# Fitting an antibody Fv to an RCK domain

This site posed a mixed chemical problem: a binder had to cover leucine, valine and isoleucine side chains while accommodating the charged lysines and arginines around them. The target was the RCK N-terminal domain of probable potassium channel protein 2 from Methanocaldococcus jannaschii.

Target sequence: KDHYIICGYGRLGKVVGEKFIEENIPFIAIDINEDVLKEEYEKYPDKFLYIVGDAKKEEVLKKAKIDKAKGLIATLPSDADNVFLTLTARELNPNILITAKADEKEAIRKLKIAGANRVVS

Starting Fv: VH: EVQLVQSGAEVKKPGSSVKVSCKASGYSFIIAIISWVRQAPGQGLEWMGEIFPILDLKYYAQKFQGRVTITADESTSTAYMELSSLRSEDTAVYYCARLSESSPTAFDYWGQGTLVTVSS VL: NFMLTQPHSVSESPGKTVTISCTRSSGSIGSNSVQWYQQRPGSAPTTVIYRDDERPSGVPDRFSGSIDSSSNSASLTISGLKTEDEADYYCQSWDNLLYTTVFGGGTKLTVL

Computed backbone of the complex, before any changes:
């Protein structure tokens, strides 16, 4: 589908998502918290697509059509979750651009090894 | 039809700064990483750094840390590279290059290059 | 970080086949994809191979790429050489440890 996947729709995820909306770039947002997603959907009902689920799970990433995606933004709250998500996403799509958030410096190297192309600290 | 169009050649004195622009068209500017690569006369390609515009995420090669600043202006779809404290060794052609949609470590489009000459 | 080493120059006659090597100094050549760029005099580089062995649209199929894990190297092979192939060729890969792009030193191809 040539879309992007935003995993975790907190502060960073929302910044990225709203820039995608502004530029008419197709994307799907994934978060376990439905309220955050519904609030954004109500602002942008024609442009904001979402899945309520745990982005670390293979079935959720497949539902987001990760095999057809251009890029994925891993911005889950914990570094360990972003490492696991990155590993899973890279297994499912060897060519996807993965940008991942790291809160701790130690996680930067682990995210790169897991398959992240870029890391935001 | 992706294009990267750079500003024109410059002649600079040692100790000054140069700012080279790279205007992108044919794609959504914010989603692609732009790198800066230089080539001194008769020499190979040397990566200087990059910017991912959507996150304003920047990385600089260690050799240029402290002298290079890479920025982006989303409203004009333009990336900039500024190199300060110029020396004669900085004489080179400076290229911007876009990372590929199909391979996140490969460049797929290059600007035409900007010759910067540093001479006293 | 690692280095990518290429021969300084290679030459071969039109119609023949040439192979340009790109050897990685530390870590596995297979850790990240290898790209190849062609640069004619006075021009910007253009991509001829990405992801080890894939050709961008418009690049002739006489250009091919390969990886040899035993020698820790990548190769660009150009068959059916034409005089228009005379150029500098650079390999490139990503260094996950230092978070930087690494270019090989370049190879001048002369077609005689």
């Amino acid at each position: 589908k040539d879309h992007y996947i935003i995993c975790g729709y907190g502060r960073l995820g929302k910044v990225v998502g709203e820039k995608f909306i502004e530029e008419n770039i197709p994307f799907i947002a994934i978060d376990i918290n439905e309220d955050v997603l519904k609030e954004e959907y109500e602002k942008y009902p024609d442009k904001f697509l979402y899945i309520v689920g745990d982005a670390k799970k293979e079935e959720v990433l497949k539902k987001a059509k990760i095999d057809k995606a251009k890029g994925l933004i891993a911005t889950l709250p914990s570094d360990a979750d972003n490492v696991f998500l990155t590993l899973t996403a890279r297994e499912l799509n060897p060519n996807i651009l993965i940008t991942a958030k790291a809160d701790e410096k130690e996680a930067i190297r682990k995210l790169k090894i897991a398959g992240a192309n870029r890391v935001v600290s | 039809e992706v294009q990267l169009v750079q500003s024109g050649a410059e002649v600079k004195k040692p100790g000054s700064s140069v700012k080279v622009s790279c205007k992108a068209s044919g794609y959504s500017f914010i989603i692609a990483i732009i790198s800066w690569v230089r080539q001194a006369p008769g020499q190979g390609l040397e990566w200087m750094g990059e910017i991912f515009p959507i996150l304003d995420l920047k990385y600089y090669a260690q050799k240029f840390q402290g002298r290079v600043t890479i920025t982006a202006d989303e409203s004009t779809s333009t990336a900039y590279m500024e190199l300060s404290s110029l020396r004669s060794e900085d004489t080179a052609v400076y290229y911007c290059a876009r990372l590929s949609e199909s391979s996140p470590t490969a460049f797929d489009y290059w600007g035409q290059g900007t010759l910067v000459t540093v001479s006293s | 970080n690692f280095m990518l080493t290429q021969p300084h120059s290679v030459s071969e006659s039109p119609g023949k086949t040439v192979t340009i090597s790109c050897t990685r100094s530390s870590g596995s050549i297979g850790s990240n994809s290898v790209q190849w760029y062609q640069q004619r005099p006075g021009s910007a580089p253009t991509t001829v191979i990405y992801r080890d062995d894939e050709r961008p649209s418009g690049v002739p199929d006489r250009f091919s790429g390969s990886i040899d894990s035993s020698s820790n190297s990548a190769s660009l092979t150009i068959s059916g050489l034409k005089t228009e192939d005379e150029a500098d060729y650079y390999c490139q890969s990503w260094d996950n440890l230092l978070y930087t792009t690494v270019f090989g030193g370049g190879t001048k191809l002369t077609v005689l």

All structures and outcomes were computed, and none was confirmed by experiment. Binder residues carry HC (heavy chain) or LC (light chain), and unprefixed residues belong to the target. Numbering is sequential along each chain, following no antibody scheme.

## Round 1: HC I54V and LC W94F

HC I54 lay against target K19 and F20, and LC W94 against R118. With both replaced, predicted affinity fell far below that of the start, which remained the current lead. The Fv could not be placed reliably, and the loss could not be assigned to either replacement.

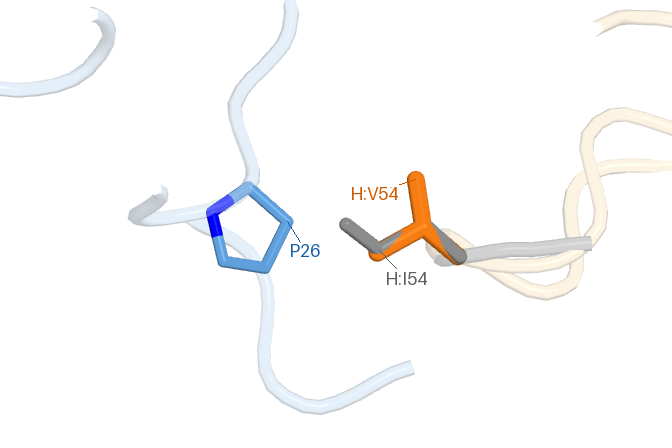
HC I54V near target P26, with the old binder laid onto the new pose (old side chain gray, new orange, target residues blue). Each close-up shows one of several predicted models, with close polar atoms joined by dashes; only those that persist from model to model count as bonds in the text.

## Round 2: HC I31Y

HC I31, in CDR-H1, touched target Y4 and I25. According to the model, tyrosine sharply decreased binding. No dependable pose emerged, so crowding by the larger ring was only a guess.

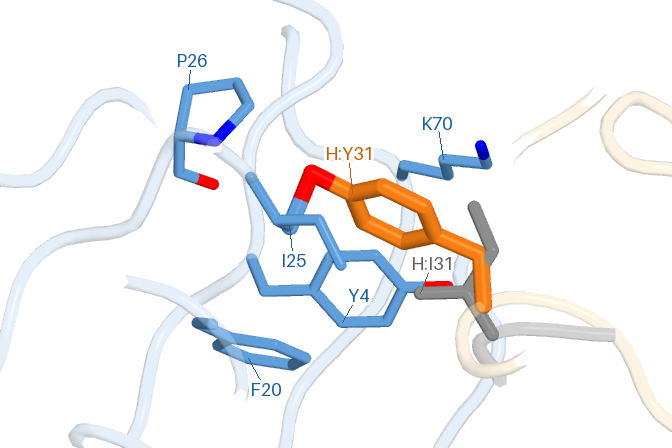
HC I31Y with target Y4, F20, I25, P26 and K70.

## Round 3: LC Y99L

LC Y99, in CDR-L3, contacted target K112, N117 and R118, hydrogen bonding to the backbone of the latter two. The leucine variant was predicted to bind slightly better and became the current lead. Leucine kept only the K112 contact, so the contacts did not explain the gain.

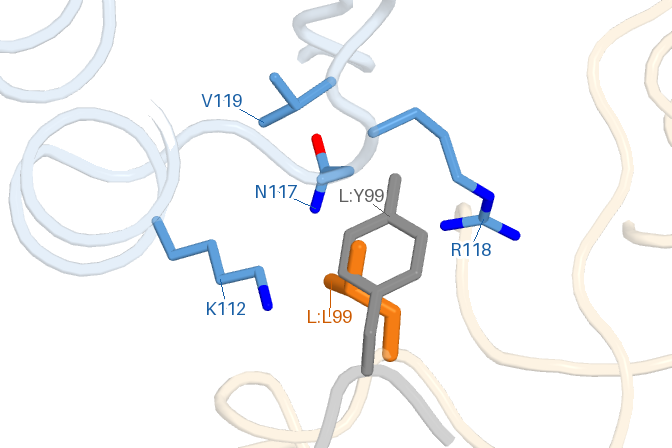
LC Y99L with target K112, N117, R118 and V119.

## Round 4: HC L55F

HC L55, in CDR-H2, rested on target T99. Modelled affinity improved greatly with phenylalanine, which was carried forward. The ring reached helical L12 and V16 as well as strand residues I73, T99 and V120, while HC L57 gave up V120. It probably filled a hydrophobic hollow between helix and sheet that leucine could not span.

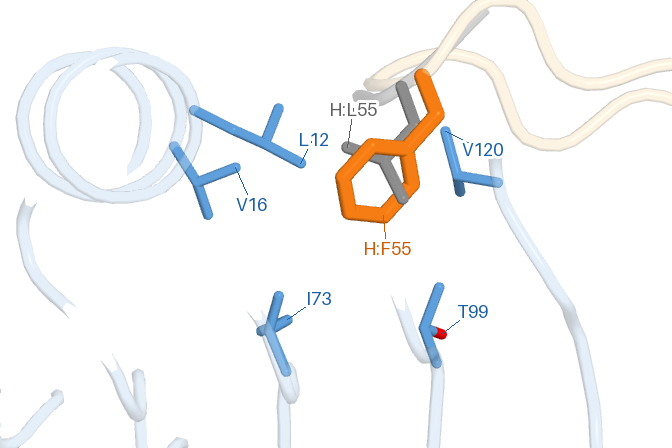
HC L55F with target L12, V16, I73, T99 and V120.

## Round 5: HC L57I and HC E101I

HC L57 leaned on target R118, and HC E101, in CDR-H3, formed a salt bridge with K70. In the model, the pair greatly weakened binding. The pose was uncertain. Isoleucine cannot form a salt bridge, a plausible cost, but neither replacement was tested alone.

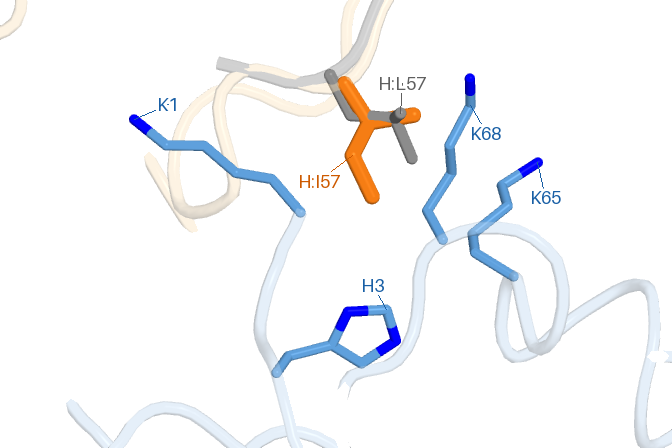
HC L57I, with the old binder laid onto the new pose, near target K1, H3, K65 and K68.

## Round 6: HC F52Q

HC F52, in CDR-H2, sat against target L97. The glutamine variant was expected to bind worse than the current lead. It only grazed L97, T99 and R118, and HC F55 lost L12. A polar amide was probably poor cover for this largely nonpolar patch.

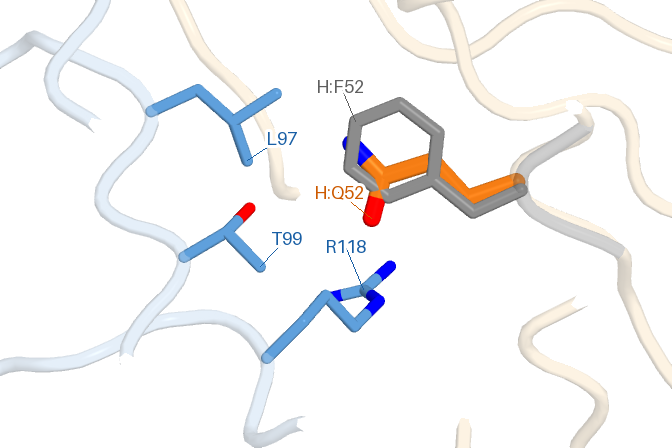
HC F52Q with target L97, T99 and R118.

## Round 7: HC F52M and LC L97M

HC F52 still touched target L97, while LC L97 made a backbone hydrogen bond to K112. Predicted affinity rose slightly, and both methionines entered the current lead. HC M52 met R118, and HC I33 picked up target L97. LC M97 kept the hydrogen bond and added I113. Either flexible, nonpolar side chain might have helped.

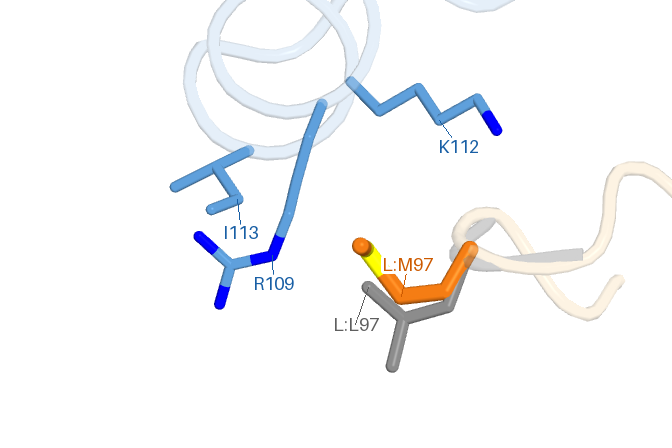
LC L97M with target R109, K112 and I113.

## Round 8: HC E101Y

HC E101 lay along target K70 and paired with its charge. The model indicated much weaker binding with tyrosine. The ring still touched K70, but the salt bridge was gone, as were contacts from HC I30 to K19, HC I54 to V16 and HC P104 to N117. Packing apparently could not substitute for charge.

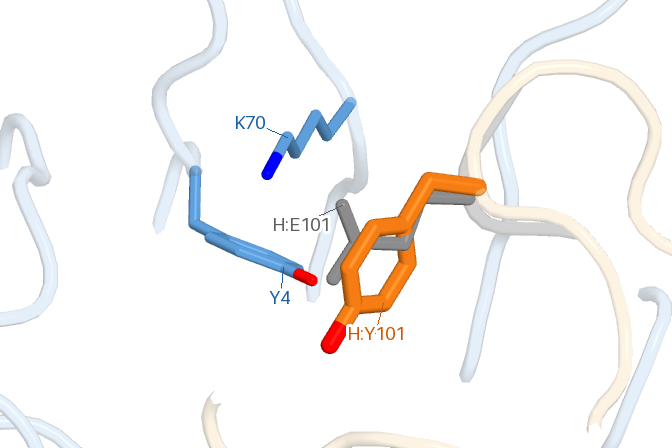
HC E101Y with target Y4 and K70.

## Round 9: HC I33W

HC I33, in CDR-H1, contacted target L97 and R118. The tryptophan variant was predicted to bind far worse. It gave no trustworthy pose, perhaps because the indole was too large for the space.

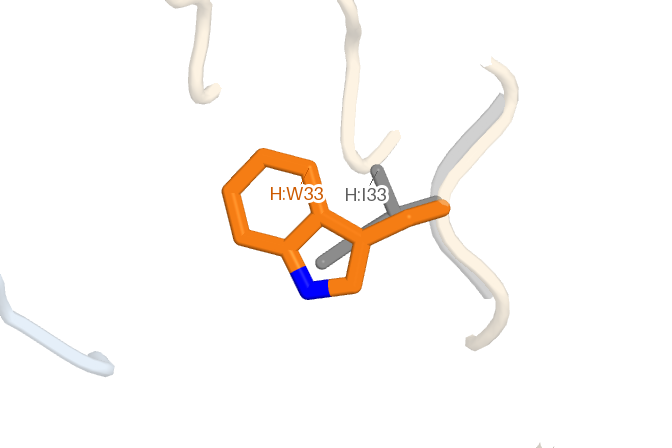
HC I33W, with the old binder laid onto the new pose and no target residue close enough to draw.

## Round 10: LC L99Y

LC L99 touched only target K112, and this replacement restored the original tyrosine. Computed affinity edged above that of the current lead, and tyrosine was kept. It contacted K112, N117, R118 and V119 and hydrogen bonded to the backbone of A116 and R118. Since the opposite swap had also helped slightly, any preference seemed weak or dependent on the intervening replacements.

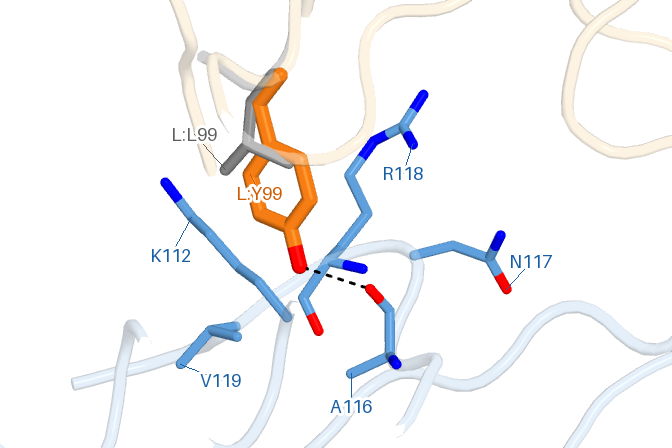
LC L99Y with target K112, A116, N117, R118 and V119.

## Round 11: LC M97L

LC M97 now lay against target R109, K112 and I113. According to the model, returning to leucine left binding about unchanged, and methionine stayed. Leucine preserved the backbone hydrogen bond to K112 but lost the packing, which suggested that this packing contributed little.

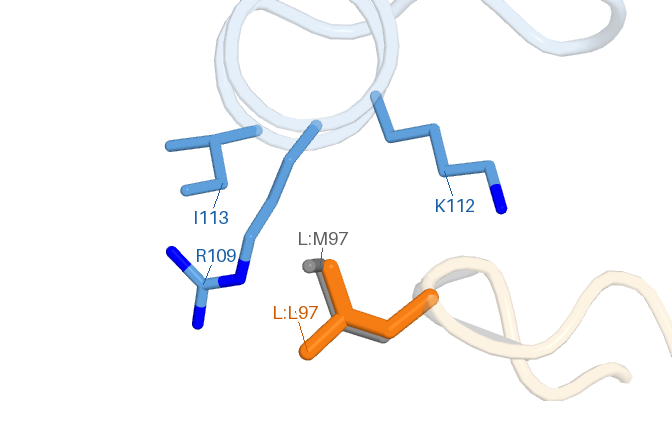
LC M97L with target R109, K112 and I113.

## Round 12: HC P104L

HC P104, in CDR-H3, nestled against target N95, L97 and N117. The leucine variant bound worse in the prediction. It kept L97 and gained a backbone hydrogen bond to R118 but lost N95 and N117, and LC R51 also left N95. Proline's rigid ring may have held the loop in a better-fitting shape.

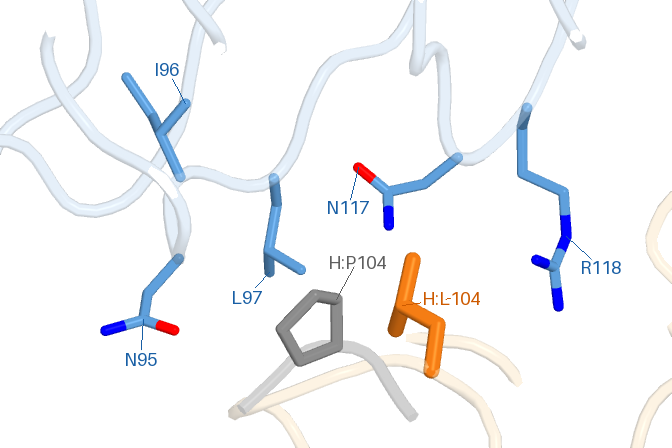
HC P104L with target N95, I96, L97, N117 and R118.

## Round 13: HC I33V

HC I33 bridged target L97 and R118. Predicted affinity diminished with valine. One carbon shorter, it merely brushed R118, and hydrogen bonds from LC N96 to A116 and LC Y99 to R118 disappeared. Together with the tryptophan result, this suggested a space closely matched to isoleucine.

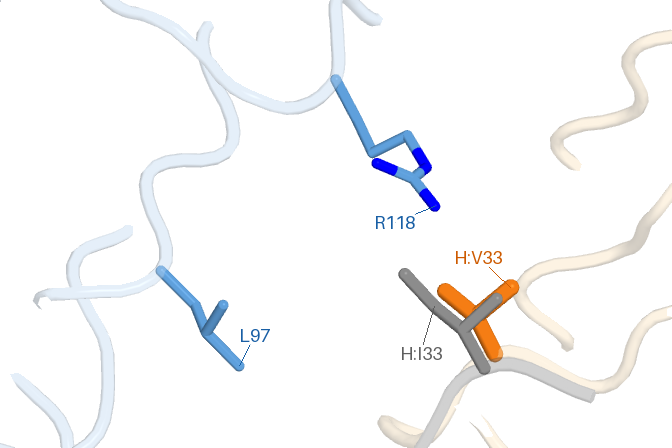
HC I33V with target L97 and R118.

## Round 14: HC F55L and LC M97L

HC F55 sat among target L12, V16, I73, T99 and V120, and LC M97 against R109, K112 and I113. Restoring both leucines greatly decreased modelled binding. Each made only glancing contact, and the same two light-chain hydrogen bonds were lost. Because LC M97L alone had been neutral, losing the HC F55 ring was the likely cause.

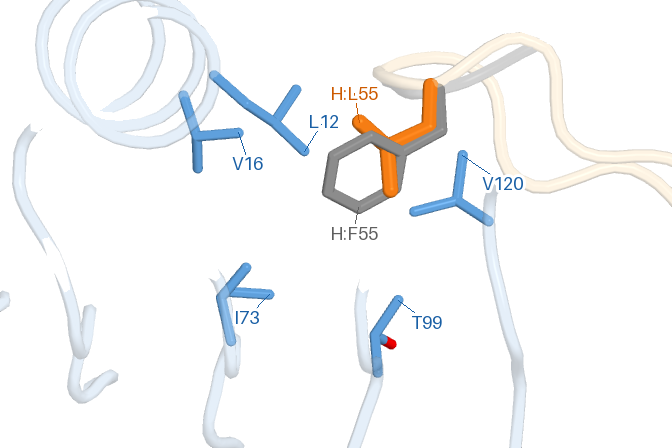
HC F55L with target L12, V16, I73, T99 and V120.

## Round 15: LC W94F

LC W94, in CDR-L3, flanked target R118. The phenylalanine variant was predicted to bind slightly worse. It still met R118, but LC N96 and LC Y99 lost their respective bonds to A116 and R118, so the larger indole may have supported the loop. This mild loss pointed toward HC I54V in round 1, although the background differed.

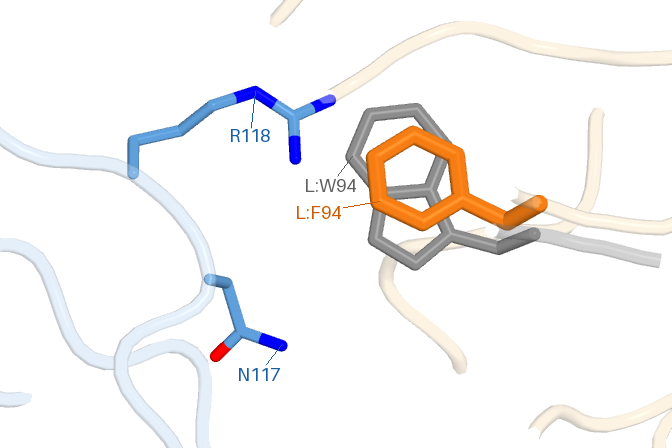
LC W94F with target N117 and R118.

## Round 16: HC L57M

HC L57, in CDR-H2, covered target R118 and V119. With methionine, computed affinity fell below that of the current lead. It retained only R118, and HC M52 and HC Y59 stopped packing against that arginine. Branched leucine probably braced this cluster better.

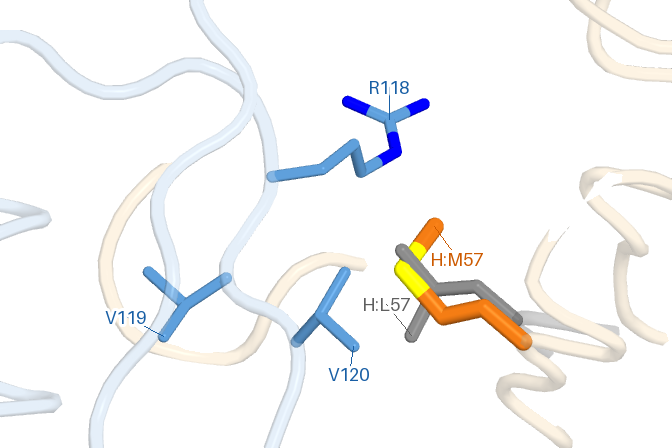
HC L57M with target R118, V119 and V120.

## The design with HC F52M, HC L55F and LC L97M

The best design was the lead from round 10. It had a confidently modelled interface and was predicted to bind far better than the start.

Final Fv: VH: EVQLVQSGAEVKKPGSSVKVSCKASGYSFIIAIISWVRQAPGQGLEWMGEIMPIFDLKYYAQKFQGRVTITADESTSTAYMELSSLRSEDTAVYYCARLSESSPTAFDYWGQGTLVTVSS VL: NFMLTQPHSVSESPGKTVTISCTRSSGSIGSNSVQWYQQRPGSAPTTVIYRDDERPSGVPDRFSGSIDSSSNSASLTISGLKTEDEADYYCQSWDNMLYTTVFGGGTKLTVL

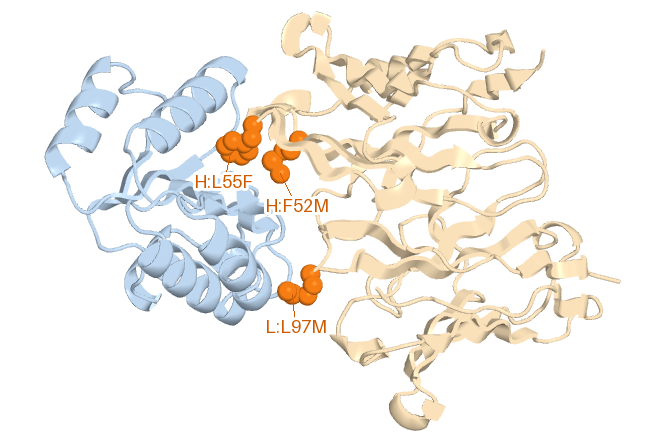
The whole final complex, with the target pale blue, the binder pale orange and side chains that differ from the start as orange spheres.

## What this target wanted from a binder

The predictions most clearly favored phenylalanine at HC 55, reaching between the target's helix and sheet, and glutamate at HC 101, opposite K70. Around target L97 and R118 they preferred closely fitted nonpolar side chains: isoleucine at HC 33, methionine or phenylalanine at HC 52, leucine at HC 57, proline at HC 104 and, mildly, tryptophan at LC 94. Salt bridges from HC E50 to R118 and HC E74 to K19 were present but untested. LC 97 and LC 99 tolerated the alternatives tried, so added contacts did not always mean stronger predicted binding.

The predictions argued against large aromatics at HC 31 and HC 33, shrinking HC 33, HC 55 or possibly HC 54, placing a polar amide at HC 52, and removing the charge at HC 101.